The target was a DUF6292 domain-containing protein from Actinomycetes.

Target sequence: MPSRRPHPPLDAVWEYLAEVTGTLGVGLESCTVDQDSPVSAYVALDGEFRAHPGRDTALLWNEIHGWAAAIETHSGEDLIVVRYLGGNTIAPPAVQVAHFVKALRENADPPGRRTPPLLRPPDLAALLEGRPSAKARRPTR

Starting nanobody, numbered sequentially along the chain: QLQLVESGGGLVQAGGSMRLSCAASRNVIISYMGWHRQAPGKQRELVAKIILDETDYADSVKGRFTISRDNTKNTVYLQMNSLKVEDTAVYYCAAFDPETFRTYWGQGTQVTVSS

Computed backbone of the complex, before any changes:
């Protein structure tokens, strides 16, 4: 029998991805989540990054490094990270992720960093549940 | 491609000690490295992890197991003390490669604790 993934924090990750993908204009069918440590996600993108014409593009996320932009190899089985978003959180507002993607599409030398940031939260579920994004969530200041 | 080679497993009596090693083919200092284990009939579980010198442990091994690394050898260690029969499992090393955004796993090494 296939093993079932526990709902939290998987539910919280999917909820955050829904906010990000909604802002990006892609569906959740373009996403996968891997619950093994470190928790990670993949989001297939349309379009191309300016510096990498002709390559399929994706966003990657994990609980340690946050968001990264990647291109796919010819086989489609491997990814190459081209930029990490950076900043001070693994779960920035969805508009910040959208701005990052837009900058990658428009600029040959986009923002972000080539080295992975270290953004480890002490409790992934608490971080994701504390985001200021939904009326059912705890208010932010 | 990142390659991981585990060593150090074997048979040990309860109460004894054992050190596992995991040699990485590339420097992974700023990436996730961890030890997992899988006992027969159970799901694989995290035992210990290290990220930029910060360590974390499963409750069942706190105070008995220590993860450490030697950056000059690209090697991560798991020192296991006060071993119990319930620590019997295949132990896997895992490391995250930020260039490919993938976690790589070693082949596993058997640890058997006899009473």
């Amino acid at each position: 029998m296939p093993s079932r993934r526990p709902h939290p924090p998987l539910d919280a990750v999917w909820e955050y991805l829904a906010e990000v993908t909604g802002t990006l204009g892609v569906g959740l069918e373009s996403c996968t989540v891997d619950q093994d440590s470190p928790v990670s996600a993949y989001v297939a993108l349309d379009g191309e990054f300016r510096a990498h014409p002709g390559r399929d593009t994706a966003l990657l996320w994990n609980e340690i490094h946050g968001w990264a932009a990647a291109i796919e190899t010819h086989s489609g089985e491997d990814l190459i990270v081209v930029r990490y978003l950076g900043g001070n959180t693994i779960a920035p507002p969805a508009v910040q992720v959208a701005h990052f993607v837009k900058a990658l599409r428009e600029n040959a030398d986009p923002p972000g960093r080539r080295t992975p940031p270290l953004l480890r939260p002490p409790d992934l579920a608490a971080l994701l549940e504390g985001r200021p994004s939904a009326k059912a969530r705890r208010p932010t200041r | 491609q990142l390659q991981l080679v585990e060593s150090g497993g074997g048979l040990v009596q309860a109460g004894g000690s054992m050190r596992l090693s995991c040699a990485a083919s590339r420097n992974v200092i700023i990436s996730y490295m961890g030890w997992h284990r899988q006992a027969p009939g159970k799901q694989r579980e995290l035992v210990a992890k290290i990220i930029l010198d910060e360590t974390d442990y499963a409750d069942s091994v706190k105070g008995r197991f220590t993860i450490s690394r030697d950056n000059t050898k690209n090697t991560v260690y798991l020192q296991m003390n006060s071993l119990k029969v319930e620590d019997t499992a295949v132990y896997y090393c895992a490391a995250f490669d930020p260039e490919t955004f993938r976690t790589y796993w070693g082949q596993g090494t058997q640890v058997t604790v006899s009473s």

All structures and binding outcomes here were computed, not measured.

## Design 1

Y32F changed a CDR1 tyrosine that lay against target S37, P38 and I64. P98I changed a CDR3 proline that touched target P116 and hydrogen-bonded through its backbone to target Y84. When both replacements were made, predicted binding fell sharply below that of the starting nanobody, which remained the working design. No reliable pose emerged to show which replacement mattered.

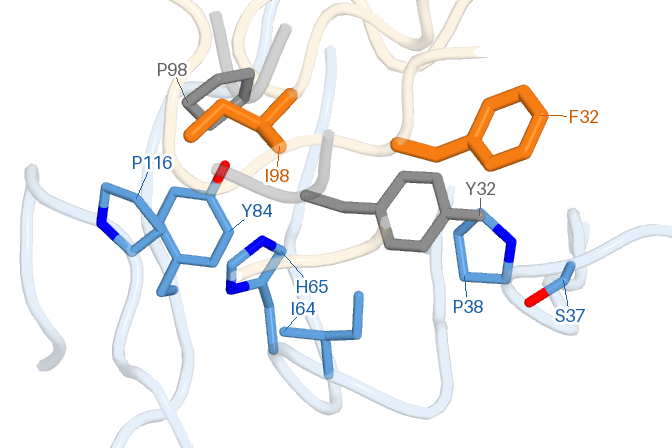
Y32F and P98I near target S37, P38, I64, Y84 and P116, with old side chains gray, new ones orange and target residues blue. The close-ups each come from a single predicted structure, whose polar contacts are dashed; the discussion ignores those that don't recur across predictions.

## Design 2

I51E and L52H changed CDR2 residues that rested on target I64 and L118, respectively. Predicted target engagement was reduced. The binder could not be placed with confidence, but polar side chains probably suited these hydrophobic partners poorly.

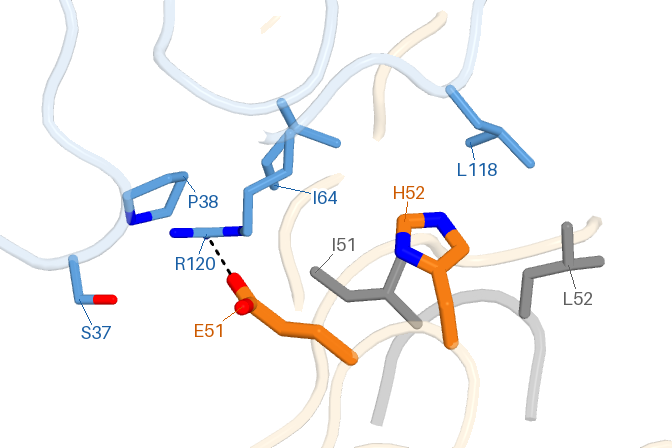
I51E and L52H near target I64, L118 and R120.

## Design 3

I30F replaced a residue that grazed target L118, and E54D shortened one that formed a salt bridge with target R120. With these, the binder was predicted to hold about as firmly, and neither was kept. F30 found no stable contact, while D54 preserved the bridge, suggesting that either acid could reach.

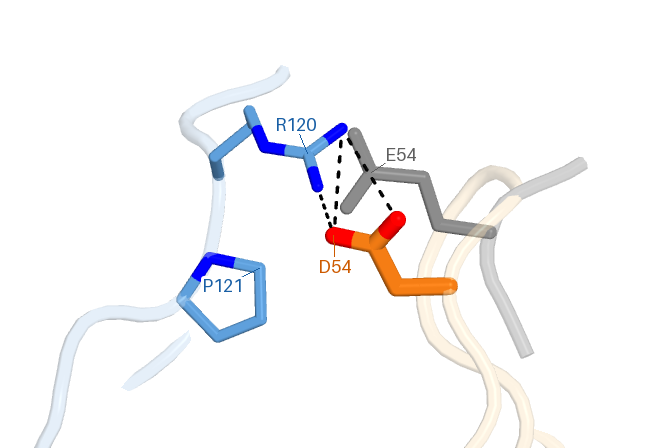
E54D beside target R120 and P121.

## Design 4

I51Y changed the isoleucine on target I64, and P98F the proline at target Y84 and P116. The variant's predicted grip loosened greatly. There was no dependable pose; one or both aromatic rings may have been too bulky.

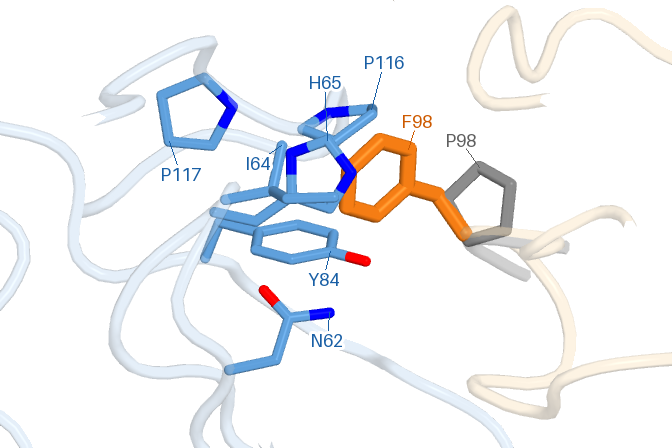
P98F, overlaid on the earlier pose, near target H65, Y84 and P116.

## Design 5

I51L altered the contact with target I64, while F101L replaced a CDR3 ring nestled among target L60, W61, N62, A68, V81 and Y84. The takeaway was a severe deterioration in predicted binding. The pose was uncertain, though leucine may have underfilled this largely hydrophobic patch.

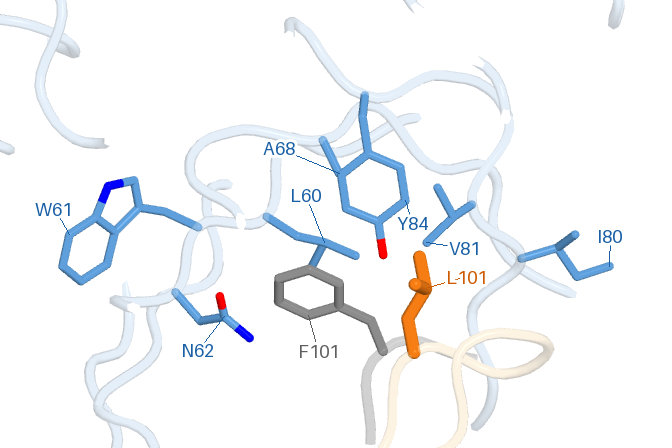
F101L, overlaid on the earlier pose, among target L60, W61, V81 and Y84.

## Design 6

L52Y replaced the leucine on target L118, and E99Y a glutamate whose backbone hydrogen-bonded to that of target V81. Making both raised predicted binding, and this became the working design.

Y52 still lay on target L118, while Y99 kept the backbone bond and added packing against target P116. Aromatic rings pair well with proline, which may explain the gain, although neither replacement was tested alone.

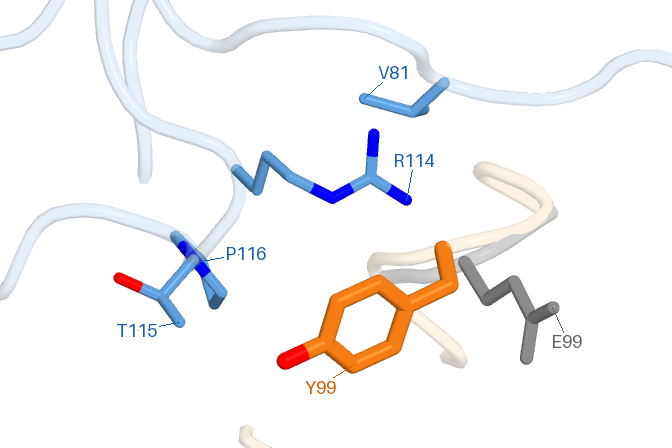
E99Y beside target V81 and P116.

## Design 7

T100I changed a residue that brushed target L79, and F101W enlarged the ring contacting target L60, W61, N62, V81 and Y84. Their effect was improved predicted engagement, and both were carried forward.

I100 still only brushed target L79, whereas W101 packed against it and retained the other partners. Binder framework residue L46 also met target S37. The larger indole plausibly filled the patch better, though I100 may have contributed.

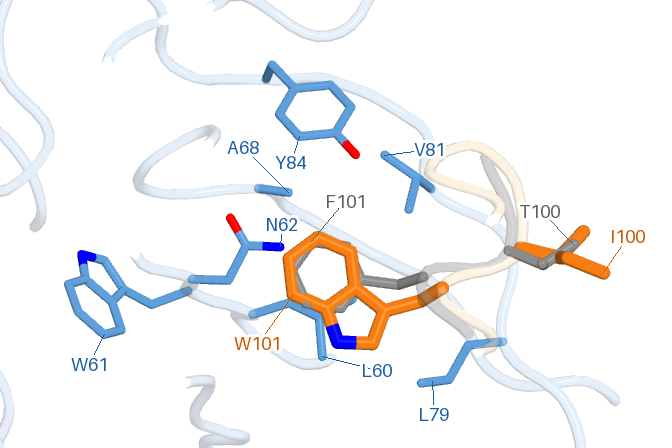
T100I and F101W near target L60, W61, L79, V81 and Y84.

## Design 8

F96Y added a hydroxyl to a CDR3 ring lightly touching target N62 and H65. Y99K replaced the tyrosine at target V81 and P116. With this pair, the binder was predicted to hold far less firmly. No trustworthy pose resulted, but lysine may have sacrificed ring packing while bringing positive charge near target R114.

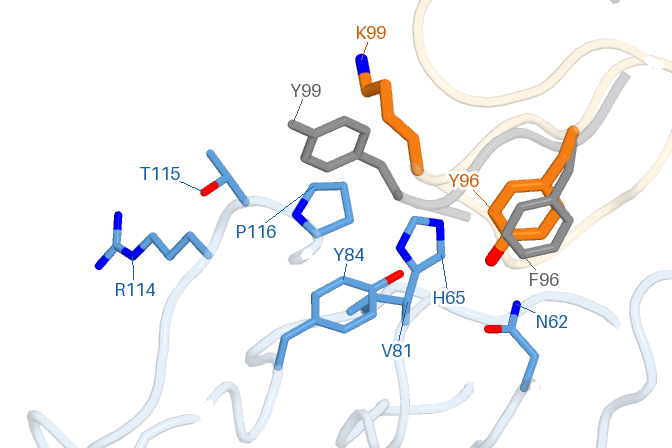
F96Y and Y99K, overlaid on the earlier pose, near target N62, H65, R114 and P116.

## Design 9

F96L removed the ring skimming target N62 and H65, and P98L the proline at target Y84 and P116. The modelled grip slackened markedly, and the binder's placement was unresolved. Proline restricts the backbone, so losing it may have disturbed the shape of CDR3.

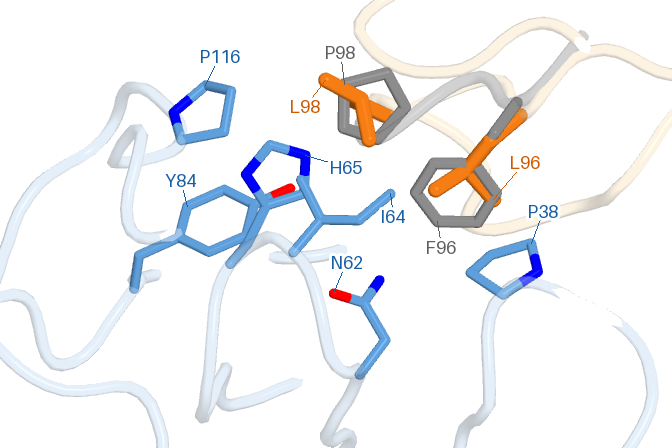
F96L and P98L near target N62, H65, Y84 and P116.

## Design 10

Y32F took the hydroxyl from the ring on target P38 and I64, and F96R put a charge where phenylalanine had grazed target N62 and H65. On balance, predicted binding deteriorated greatly.

F32 touched target S37 and P38 but left I64, while R96 met target P38 and hydrogen-bonded to S40. Among other rearrangements, binder W101 gained a backbone bond to target L79 but lost V81 and Y84. The new contacts apparently could not make up for the lost hydrophobic packing.

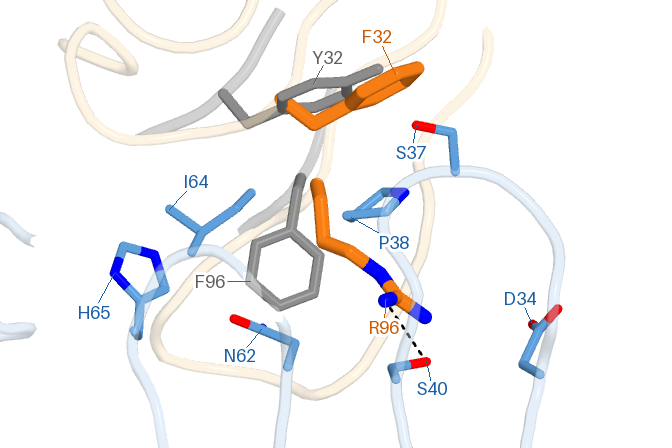
Y32F and F96R near target S37, P38, S40 and I64.

## Design 11

I51Y enlarged a residue now lying against target I64 and R120, and P98H replaced the proline at target Y84 and P116. Once both were made, predicted binding dropped steeply. Without a credible pose, crowding and altered loop shape remained only possible explanations.

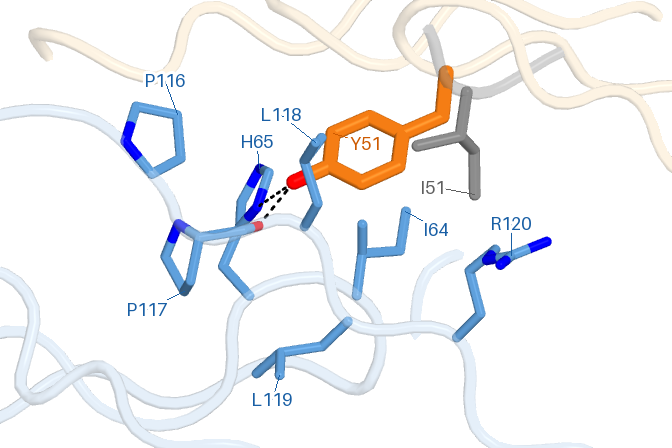
I51Y near target I64, L118 and R120.

## Design 12

Y99S removed the ring on target P116, and W101F shrank the one spanning target L60, W61, N62, L79, V81 and Y84. Computed engagement was much reduced.

S99 kept the backbone bond to target V81 but lost P116, and F101 reached only target L60, W61 and N62. Side-chain packing therefore seemed to matter even with that bond intact.

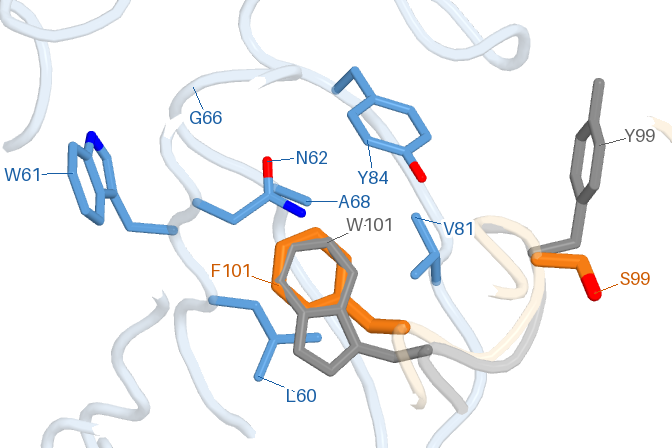
Y99S and W101F near target L60, W61, N62, V81 and Y84.

## Design 13

Y32S replaced the ring on target P38 and I64, and F96N the one at the edge of target N62 and H65. With these, the binder was expected to hold much more weakly. No clear pose emerged; small polar residues probably covered this surface poorly.

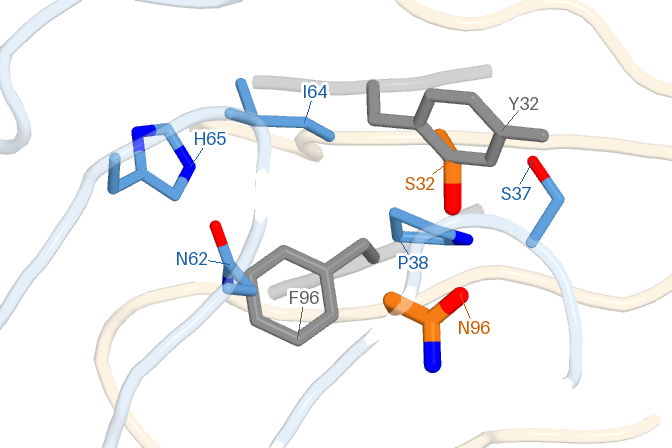
Y32S and F96N near target P38, N62, I64 and H65.

## Design 14

P98W replaced the proline at target Y84 and P116, and W101V the tryptophan on the patch around target L60 and V81. The predicted grip weakened drastically. The pose was unreliable, but the pair may have both distorted the loop and left the patch underfilled.

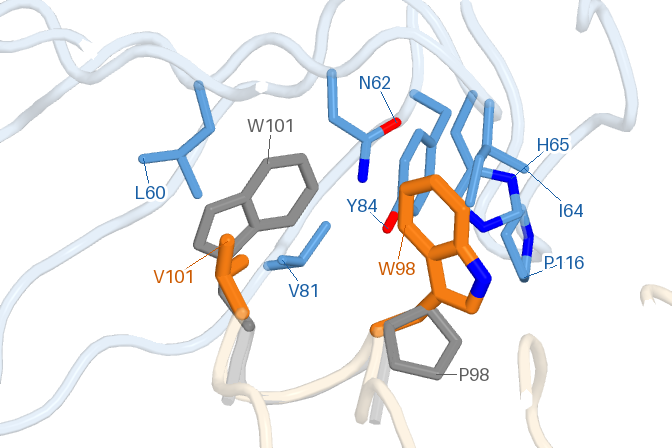
P98W and W101V, overlaid on the earlier pose, near target L60, V81, Y84 and P116.

## Design 15

I51L moved a branch in the side chain against target I64 and R120, and F96L replaced the ring brushing target N62 and H65. The upshot was far poorer predicted binding.

L51 touched target I64 and P121, while L96 skimmed target N62, I64 and H65. These modest contact changes did not explain so large a loss.

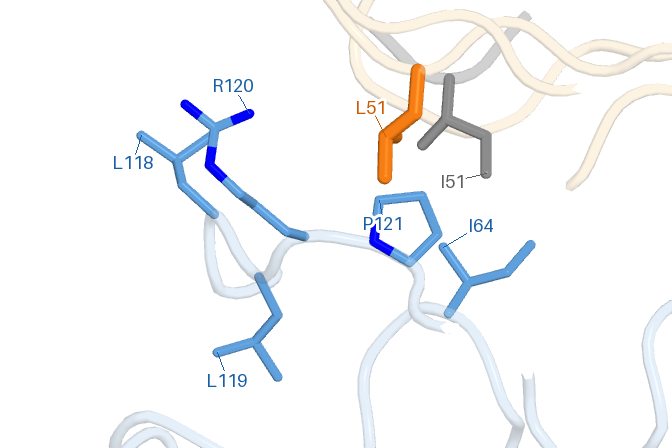
I51L near target I64, R120 and P121.

## Design 16

E54I removed the acid paired with target R120, and Y99D replaced the tyrosine at target V81 and P116. Making both lowered predicted binding.

The pose shifted, leaving I54 and D99 in only glancing contact with target R120 and P116, respectively. Losing the salt bridge, backbone bond and ring packing probably outweighed new contacts with target P38 and H65.

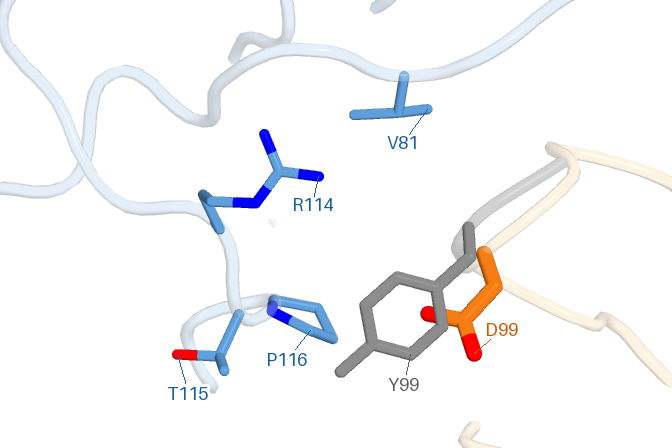
Y99D near target V81 and P116.

## Design 17

Y99K replaced the ring on target P116, and W101F reduced the one covering the patch around target L60, V81 and Y84. The effect on modelled engagement was a large reduction.

In a shifted pose, K99 kept the bond to target V81 and added one to the backbone of target R114, but F101 touched only target S40 and L60. The extra hydrogen bond seemed a poor exchange for broad aromatic packing.

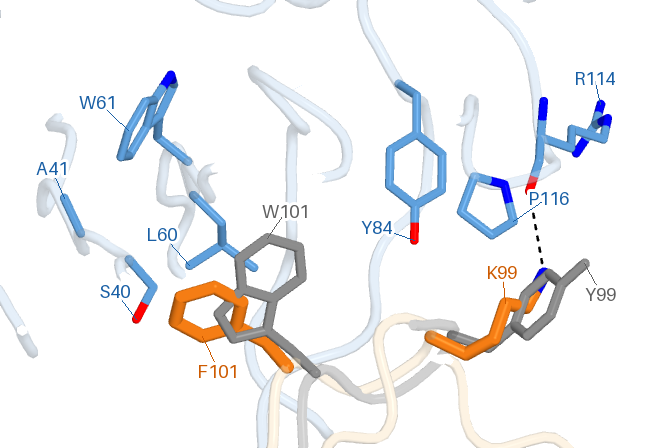
Y99K and W101F near target S40, L60, R114 and P116.

## Design 18

I30L changed a residue with no lasting target contact, and E54Y replaced the glutamate bridging to target R120. With these, the binder was predicted to hold more firmly, and both were kept.

L30 likewise made no stable contact, while Y54 traded the salt bridge for packing on target P121. Another tyrosine–proline pairing was the likelier cause, although an indirect effect of L30 could not be excluded.

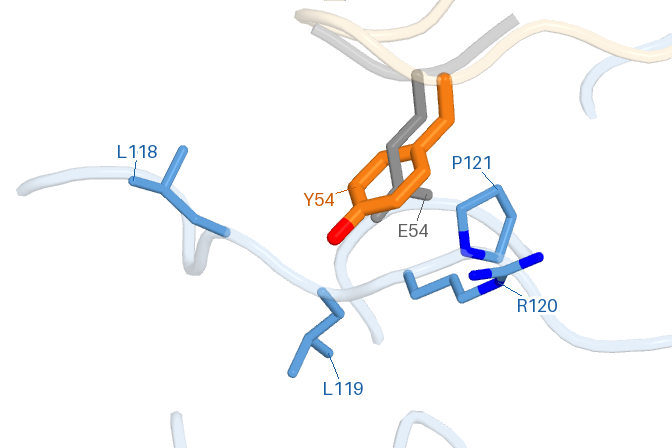
E54Y beside target R120 and P121.

## What the predictions favored

Design 18 was the best overall, carrying I30L, L52Y, E54Y, E99Y, T100I and F101W. Its predicted binding was far better than the starting nanobody's, with moderate confidence in the modelled interface.

Final sequence: QLQLVESGGGLVQAGGSMRLSCAASRNVILSYMGWHRQAPGKQRELVAKIIYDYTDYADSVKGRFTISRDNTKNTVYLQMNSLKVEDTAVYYCAAFDPYIWRTYWGQGTQVTVSS

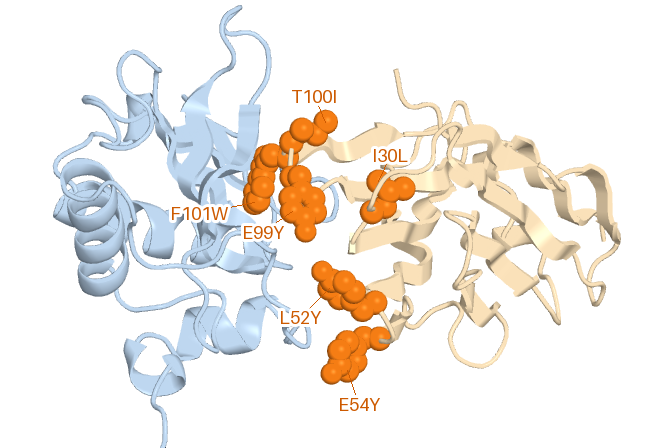
The final complex, with the target pale blue, the binder pale orange and side chains that differ from the start as orange spheres.

The predictions favored an interface centered on CDR3. Binder position 101 suited a large aromatic, with tryptophan covering target L60, W61, N62, L79, V81 and Y84. Proline at 98 and tyrosine at 99 both lay against target P116, while their backbones bonded to target Y84 and V81, respectively. Phenylalanine at 96 met target H65.

Around this core, the favored binder placed Y32 on target P38 and I64, I51 on target I64, Y52 on target L118 and Y54 on target P121. Binder R44, K49 and R102 formed salt bridges with target D36, E63 and D78, respectively, though these positions were never varied. Binder positions 30 and 100 made little direct contact.

The predictions argued against shrinking residue 101 or exchanging the ring at 99 for a small or charged side chain. Every design that altered binder Y32, I51, F96 or P98 also fared worse, even with conservative replacements. Because replacements always came in pairs, these preferences were inferred rather than isolated, but they pointed toward preserving those residues and extending aromatic packing nearby.